Biochemist: The target is Mini-ribonuclease 3 from Bacillota: MDKKAVKQLSGLTLAYLGDAAWEIQVRTHLVASGLTRPHDLHERATHFVSAKAQAKLVKHLLDSQLLTEAEVGIFKRGRNSQSHSSAKNADIHSYRLATGLEALMGYLYLVDSDRFQTLTQASFAYLEEDKDES

The starting nanobody, numbered sequentially along its chain, is: QLQLVESGGGLVQAGGSMRLSCAASGTISKYSMGWHRQAPGKQRELVARIFVLLAIYDDSVKGRFTISRDNTKNTVYLQMNSLKVEDTAVYYCAAVSSFDMTPSGEYAYWGQGTQVTVSS

Predicted structure:
Amino acid sequence: MDKKAVKQLSGLTLAYLGDAAWEIQVRTHLVASGLTRPHDLHERATHFVSAKAQAKLVKHLLDSQLLTEAEVGIFKRGRNSQSHSSAKNADIHSYRLATGLEALMGYLYLVDSDRFQTLTQASFAYLEEDKDES
Amino acid sequence: QLQLVESGGGLVQAGGSMRLSCAASGTISKYSMGWHRQAPGKQRELVARIFVLLAIYDDSVKGRFTISRDNTKNTVYLQMNSLKVEDTAVYYCAAVSSFDMTPSGEYAYWGQGTQVTVSS
Repeated sequence: MDKKAVKQLSGLTLAYLGDAAWEIQVRTHLVASGLTRPHDLHERATHFVSAKAQAKLVKHLLDSQLLTEAEVGIFKRGRNSQSHSSAKNADIHSYRLATGLEALMGYLYLVDSDRFQTLTQASFAYLEEDKDES
Repeated sequence: QLQLVESGGGLVQAGGSMRLSCAASGTISKYSMGWHRQAPGKQRELVARIFVLLAIYDDSVKGRFTISRDNTKNTVYLQMNSLKVEDTAVYYCAAVSSFDMTPSGEYAYWGQGTQVTVSS
């Protein structure tokens, strides 16, 4: 898709795509690590795909200033999208941050595959380290 | 304690290129690494930051500077092309564990700096 057309997509539309783009990268990562049982894959995936995990990750990216001004703009578009009623765990703040991250992922998936790949690899390094330090 | 040592600075003519290196005393794979610079009479400012391979640049250096890292050598690089007189500064390497970074973006370890002087 044309980059200008993609920039006109709503934050929720970008997040819709980014949810799937992120999910396939997570599943690929986990299968490549040697997990084969569906229960183990599902259990491990929650550490990457949950709203809490995505919120923690995107806070790191923002606090460390690892995103471009354009990328922050796309993140805000997703974060500032219409709020759903409370997530099942009632943590609206984490849900909005996660939606922002997904919007960013959907954007990069469409317009910059190299940046998408480097962002996902950095994200996995962060999330894996967070789990393994405990 | 991580120790950082910058090298590669010196005198270069405008339009030229230079590569800075930052050698670390230990493993840097889990660190966010940055290059900062301080010109005479100015505050120290961010030049570039890298975590894993994800990089960000100050607008004044985009397209001219490239940050990279080699974790097997515990070294971070700053390739500087199309240098301008305005790039004259002391350049500092910095590091922080990705889990110790605060909202303010404070670095825990700093090098001593290397002088870069760009002449017209």

Structural biologist: All the structures and outcomes we discuss are computed predictions, unverified by measurement.

Biochemist: Does I50L, in the binder's CDR2, damage binding?

Structural biologist: It does; predicted binding suffers badly, so the starting design remains our reference. I50 only grazes target L66, yet with leucine the binder cannot be placed confidently. That slight contact hardly explains the loss, though isoleucine's branching near the backbone may help shape CDR2.

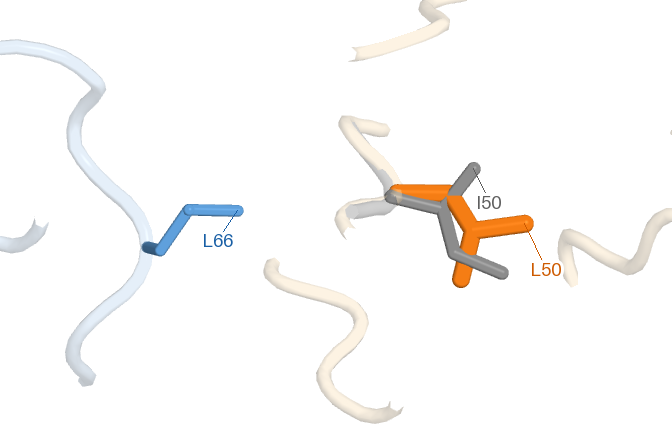
I50L beside target L66, overlaid on the reference pose, with the old side chain gray, the new one orange and the target blue. Only one of the repeated predictions is pictured each time, with dashes for its possible hydrogen bonds; only those that persist from model to model count as bonds in the text.

Biochemist: How would you characterise the impact of I56S, also in CDR2, on the bound state?

Structural biologist: The modelled bound state is strongly destabilised. I56 rests against L66, L67 and T68 in a target loop, whereas the serine variant has no reliable placement. Serine may be too short to engage that loop.

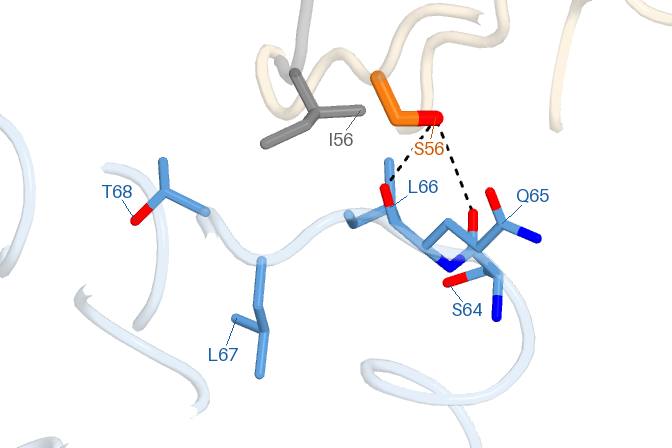
I56S with target residues S64 through T68.

Biochemist: Does P103R, in CDR3, reduce binding?

Structural biologist: No, predicted binding holds, and the reference stays. Proline touches target D63, while arginine finds no lasting partner despite its opposite charge. The proline contact appears dispensable.

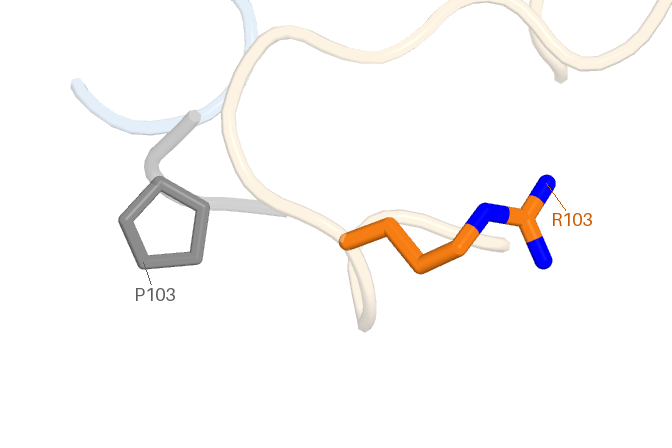
P103R, with the old binder overlaid on the new pose and no target residue near enough to draw.

Biochemist: Assess whether R49E, in CDR2, damages binding.

Structural biologist: It does; binding is expected to suffer greatly. R49 hydrogen-bonds to the backbone of target S64 and lies against S64 and L66. With glutamate, no convincing complex emerges. It is shorter, negative and unable to donate that hydrogen bond, any of which could matter.

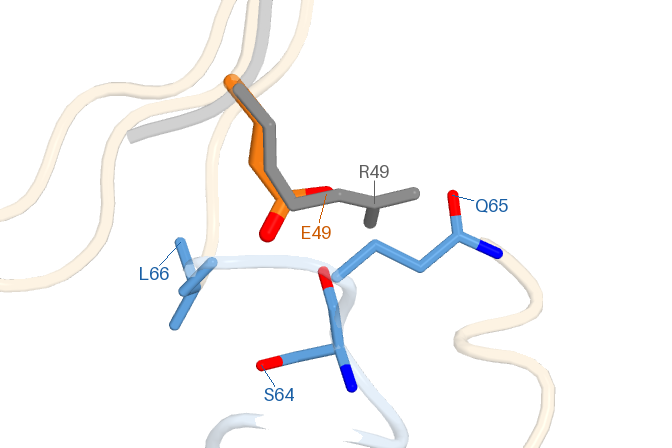
R49E on the reference pose, with target S64, Q65 and L66.

Biochemist: What does L54Y, in CDR2, do to the bound state?

Structural biologist: It is sharply destabilised in the prediction. L54 nestles among target L66, R115, L119 and A122, where the loop meets a helix. The tyrosine variant's position is uncertain; its large ring and polar hydroxyl probably fit poorly in this mostly hydrophobic space.

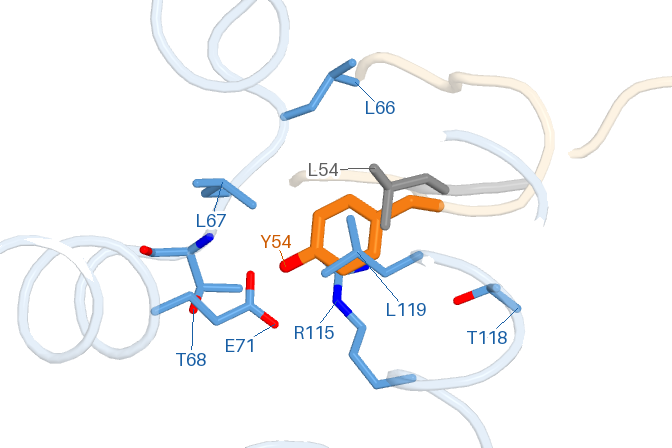
L54Y on the reference pose, with target residues including L66, R115 and L119.

Biochemist: Does R49K reduce binding?

Structural biologist: Yes, it greatly reduces predicted binding. Arginine's contacts with target S64 and L66 give way to an unresolved interface. Lysine keeps the positive charge, so I infer that the reach and hydrogen-bonding geometry of arginine's flat guanidinium group matter here.

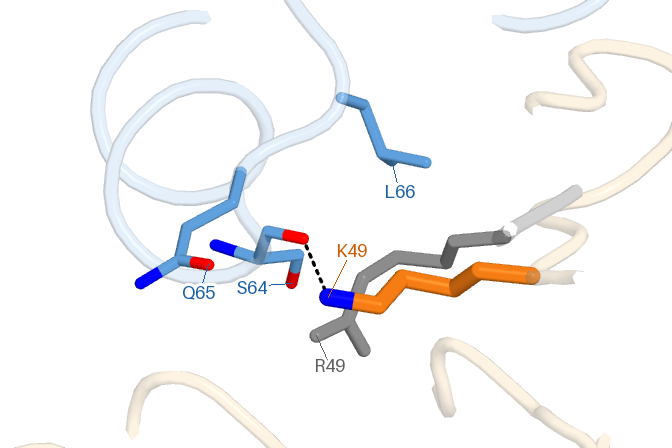
R49K beside target S64, Q65 and L66.

Biochemist: Is S98W, in CDR3, damaging to binding?

Structural biologist: It is; computed binding suffers. Serine only brushes target H60 and Y126, and the tryptophan variant lacks a dependable binding arrangement. Nearby aromatic rings can offer stacking, but there may be too little room for so bulky a partner.

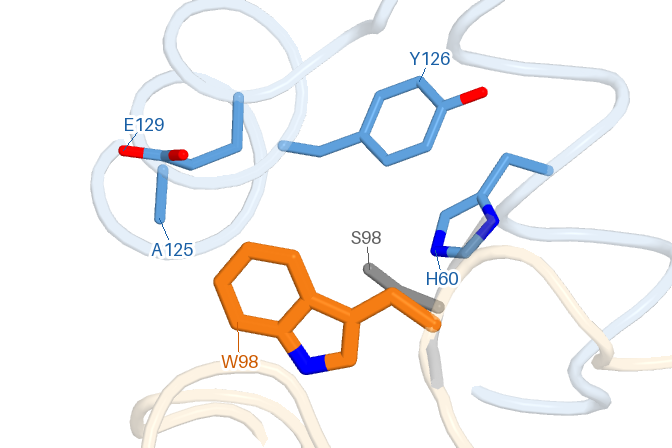
S98W with target H60, A125, Y126 and E129.

Biochemist: How does S32G, in CDR1, affect the bound state?

Structural biologist: The predicted bound state is severely destabilised. S32 makes only glancing contact with target H60, too little to explain why the glycine variant has no clear placement. Extra backbone flexibility is one possibility.

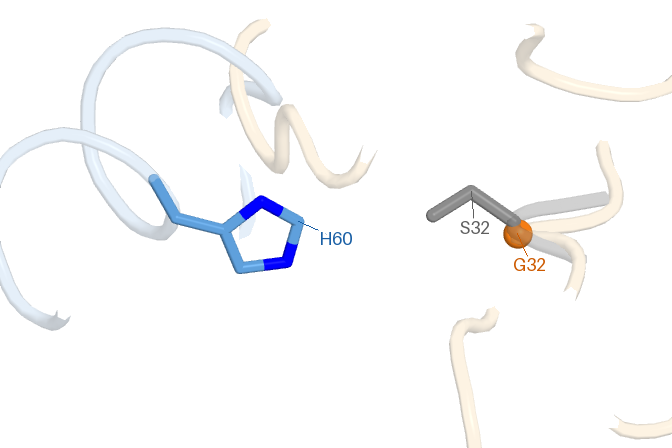
S32G on the reference pose, near target H60.

Biochemist: Does F99T, in CDR3, weaken binding?

Structural biologist: No, modelled binding holds, though the change is not kept. Phenylalanine lies against target Y126, E129 and D130, while threonine just skims E129. Those ring contacts apparently add little, perhaps because much of that surface is charged.

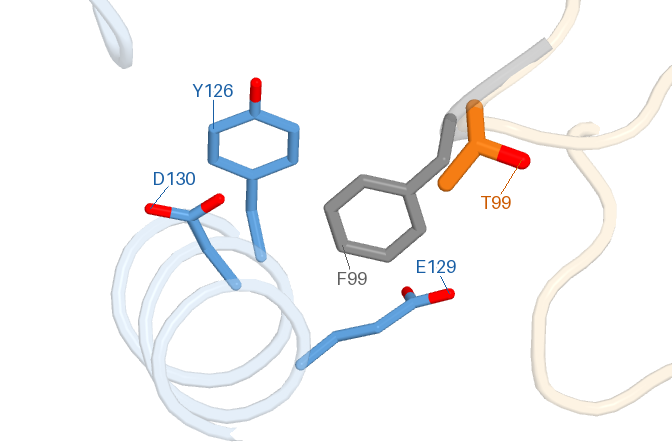
F99T beside target Y126, E129 and D130.

Biochemist: Assess whether P103D damages binding.

Structural biologist: It doesn't; predicted binding is stable, and the reference is unchanged. Aspartate gives up proline's contact with target D63 and forms no steady replacement. Since arginine is also tolerated, charge seems unimportant here.

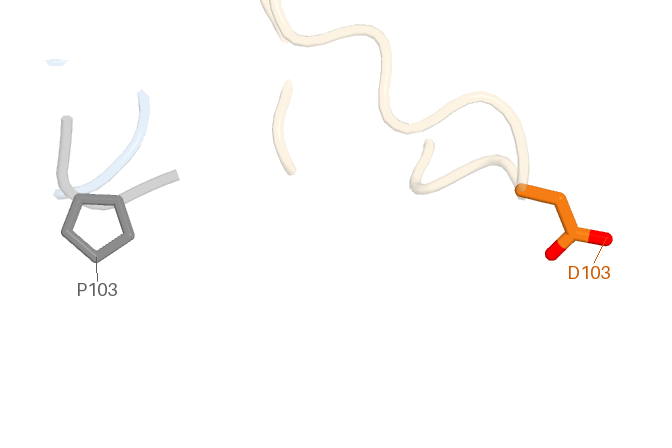
P103D, with the old binder overlaid on the new pose and no target residue within drawing range.

Biochemist: What is the impact of A55V, in CDR2, on the bound state?

Structural biologist: The computed bound state is destabilised. A55 uses its backbone to hydrogen-bond with target R115, and with valine the docking becomes uncertain. Valine has the same backbone groups, but its branched side chain may crowd them or shift their orientation.

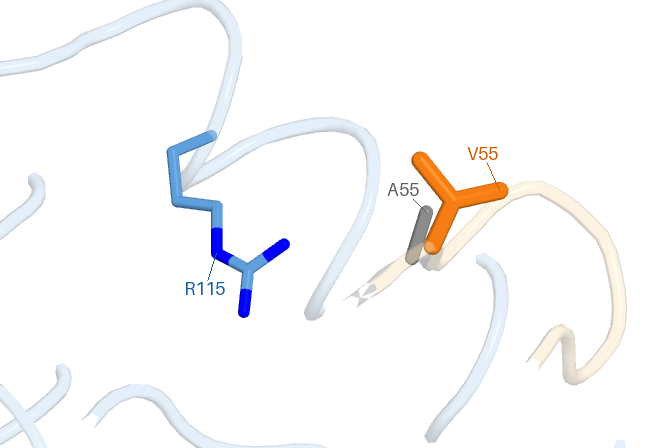
A55V next to target R115.

Biochemist: Does I56P reduce binding?

Structural biologist: Yes, predicted binding falls steeply. Isoleucine's packing along target L66, L67 and T68 is replaced by no trustworthy arrangement. Proline restricts the backbone and removes its amide hydrogen, which could distort this stretch of CDR2.

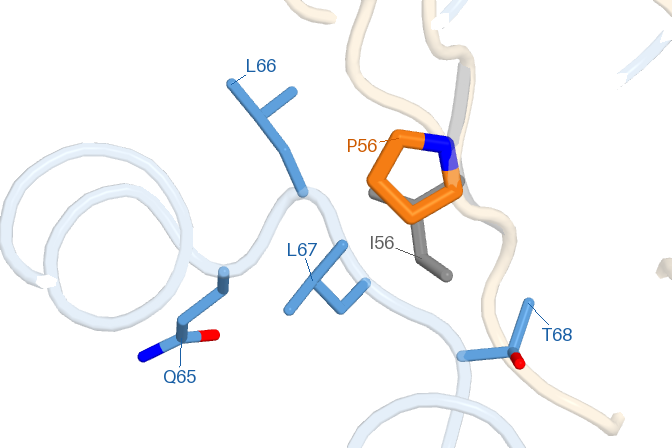
I56P on the reference pose, with target Q65 through T68.

Biochemist: Does I56N damage binding?

Structural biologist: It doesn't; predicted binding improves, and this becomes the reference. Asparagine keeps isoleucine's contacts with target L66 and T68 and adds hydrogen bonds to the backbone of Q65 and L67. Loops often leave backbone groups available for pairing. The amide seems to have the reach and geometry to use them, which serine, though also polar, may lack.

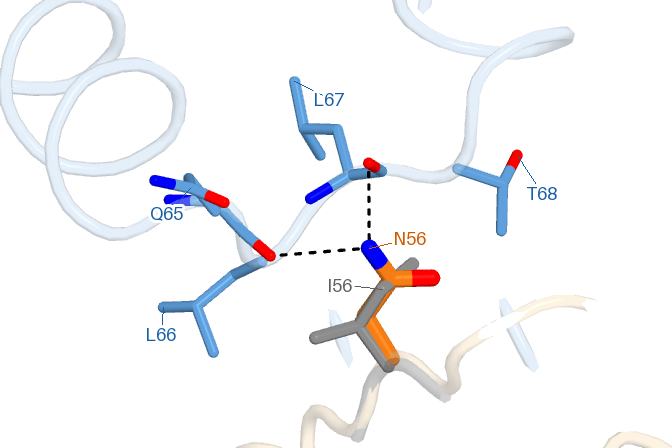
I56N with target Q65 through T68.

Biochemist: On that reference, how would you characterise the impact of I50V?

Structural biologist: The modelled bound state is essentially as stable as before, so I50 stays. Either residue only grazes target L66. Elsewhere, binder L46 meets target Q65 and binder S98 hydrogen-bonds to target H60, while binder M101 loses target S64. Valine shares isoleucine's branching near the backbone, which may be why it is tolerated where leucine is not.

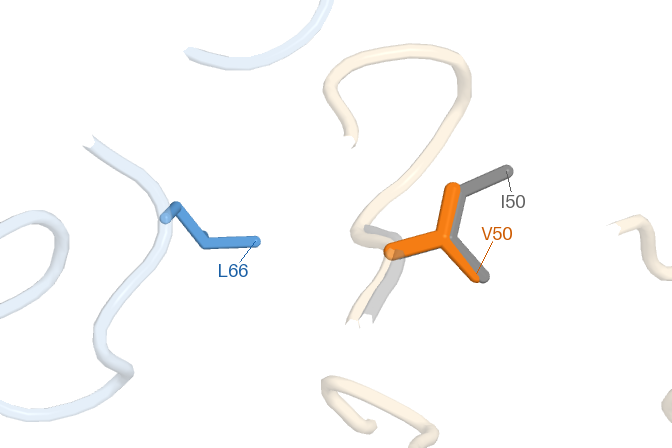
I50V beside target L66.

Biochemist: With N56 in the binder, does R49K reduce binding?

Structural biologist: Yes, the predicted loss is again large. In this reference, arginine touches target S64, Q65 and L66 and hydrogen-bonds to the S64 backbone. Lysine leaves the complex poorly defined, so the asparagine's hydrogen bonds apparently cannot compensate.

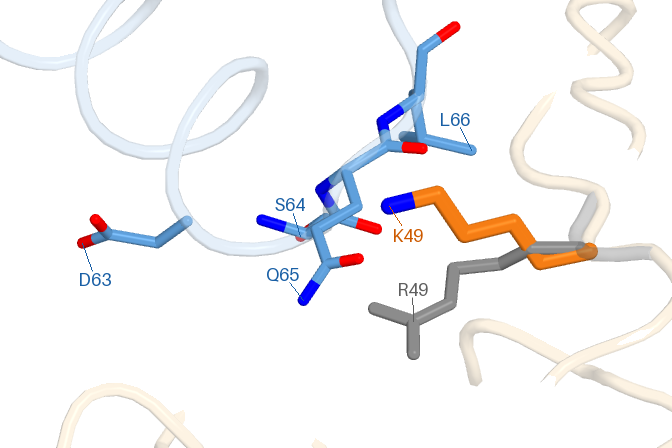
R49K on the reference pose, with target D63 through L66.

Biochemist: Assess whether L53E, in CDR2, damages binding.

Structural biologist: It doesn't; computed binding improves, and L53E joins the reference. Both side chains scarcely reach target T118. Binder S98 gains packing and a hydrogen bond with target H60, binder L46 meets target Q65, and binder M101 loses target S64. Similar shifts accompany I50V without benefit, so the contacts do not clearly explain this gain.

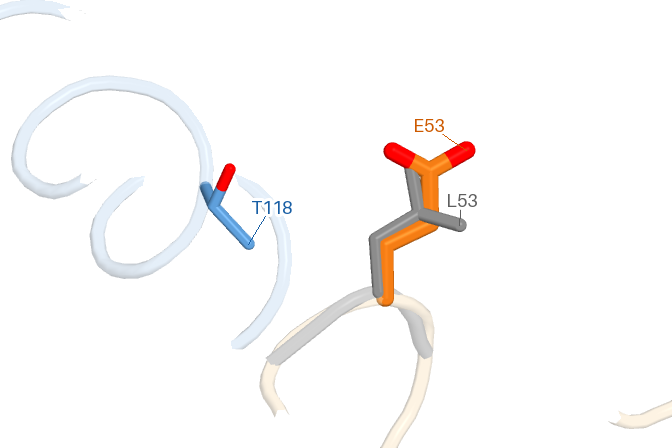
L53E near target T118.

Biochemist: How does F51Y, in CDR2, affect the bound state?

Structural biologist: It is predicted to be heavily destabilised. F51 sits among target L66, A122 and Y126, but the tyrosine variant cannot be positioned with confidence. The added hydroxyl may clash in this hydrophobic patch or be buried without a hydrogen-bond partner.

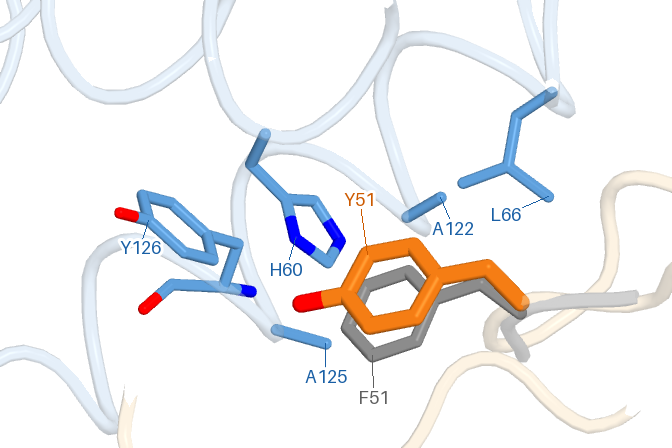
F51Y on the reference pose, with target H60, L66, A122, A125 and Y126.

Biochemist: Does S32V, in CDR1, reduce binding?

Structural biologist: No, it greatly increases predicted binding and is carried forward. In the reference, serine only brushes target S64 and L66; valine settles against S64, plausibly filling a gap that glycine would leave open. Binder R49 moves its hydrogen bond from the backbone of target S64 to that of Q65, packing against Q65 and leaving L66. The backbone of binder S98 gains a hydrogen bond to target H60, while binder L46 loses target Q65. These adjustments may contribute to this round's gain.

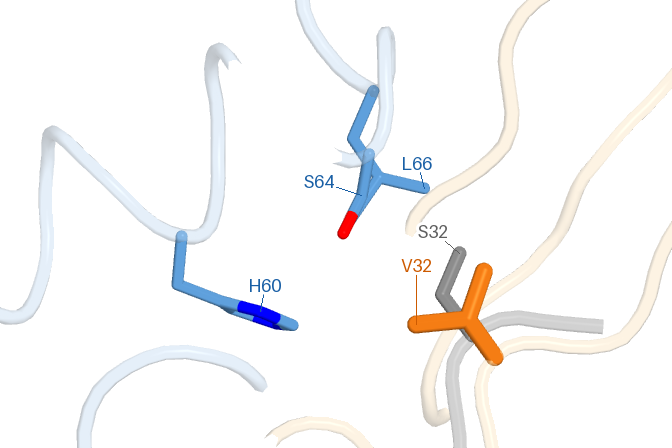
S32V with target H60, S64 and L66.

Biochemist: Which design comes out best overall?

Structural biologist: The one carrying S32V+L53E+I56N, which has a confidently modelled interface and is predicted to bind far better than the start. Its sequence is: QLQLVESGGGLVQAGGSMRLSCAASGTISKYVMGWHRQAPGKQRELVARIFVELANYDDSVKGRFTISRDNTKNTVYLQMNSLKVEDTAVYYCAAVSSFDMTPSGEYAYWGQGTQVTVSS

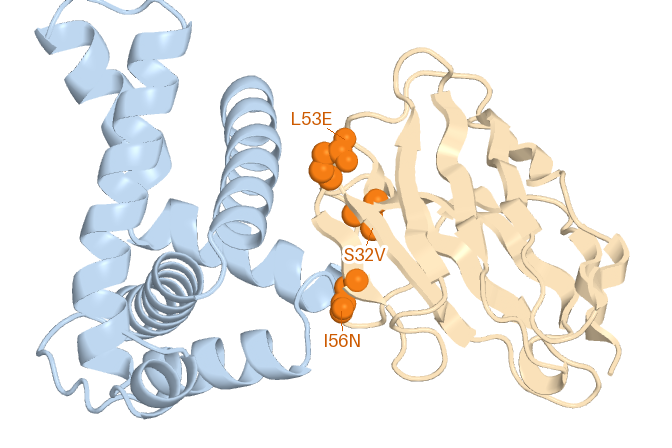
The final complex, with the target pale blue, the binder pale orange and the side chains of S32V+L53E+I56N as orange spheres.

Biochemist: What does this target want from a binder?

Structural biologist: The predictions favor a closely fitted hydrophobic centre supplied by CDR2. Binder F51 and L54 cover the patch formed by target L66, L119, A122 and Y126, with binder V52 alongside. Around it, they favor precise hydrogen bonding: binder R49 and N56 pair with the backbone of the target loop, and the backbone of the small binder residue A55 meets target R115.

Elsewhere in the binder, they favor valine at 32, glutamate over leucine at 53, isoleucine or valine at 50, and serine over tryptophan at 98. Positions 99 and 103 touch the target but tolerate the replacements tried.

The changes to avoid, on these predictions, are tyrosine at binder positions 51 or 54, lysine or glutamate at 49, leucine at 50, valine at 55, serine or proline at 56, and glycine at 32. Several of those look conservative, which suggests that exact shape and hydrogen-bond geometry count for more here than broad chemical similarity.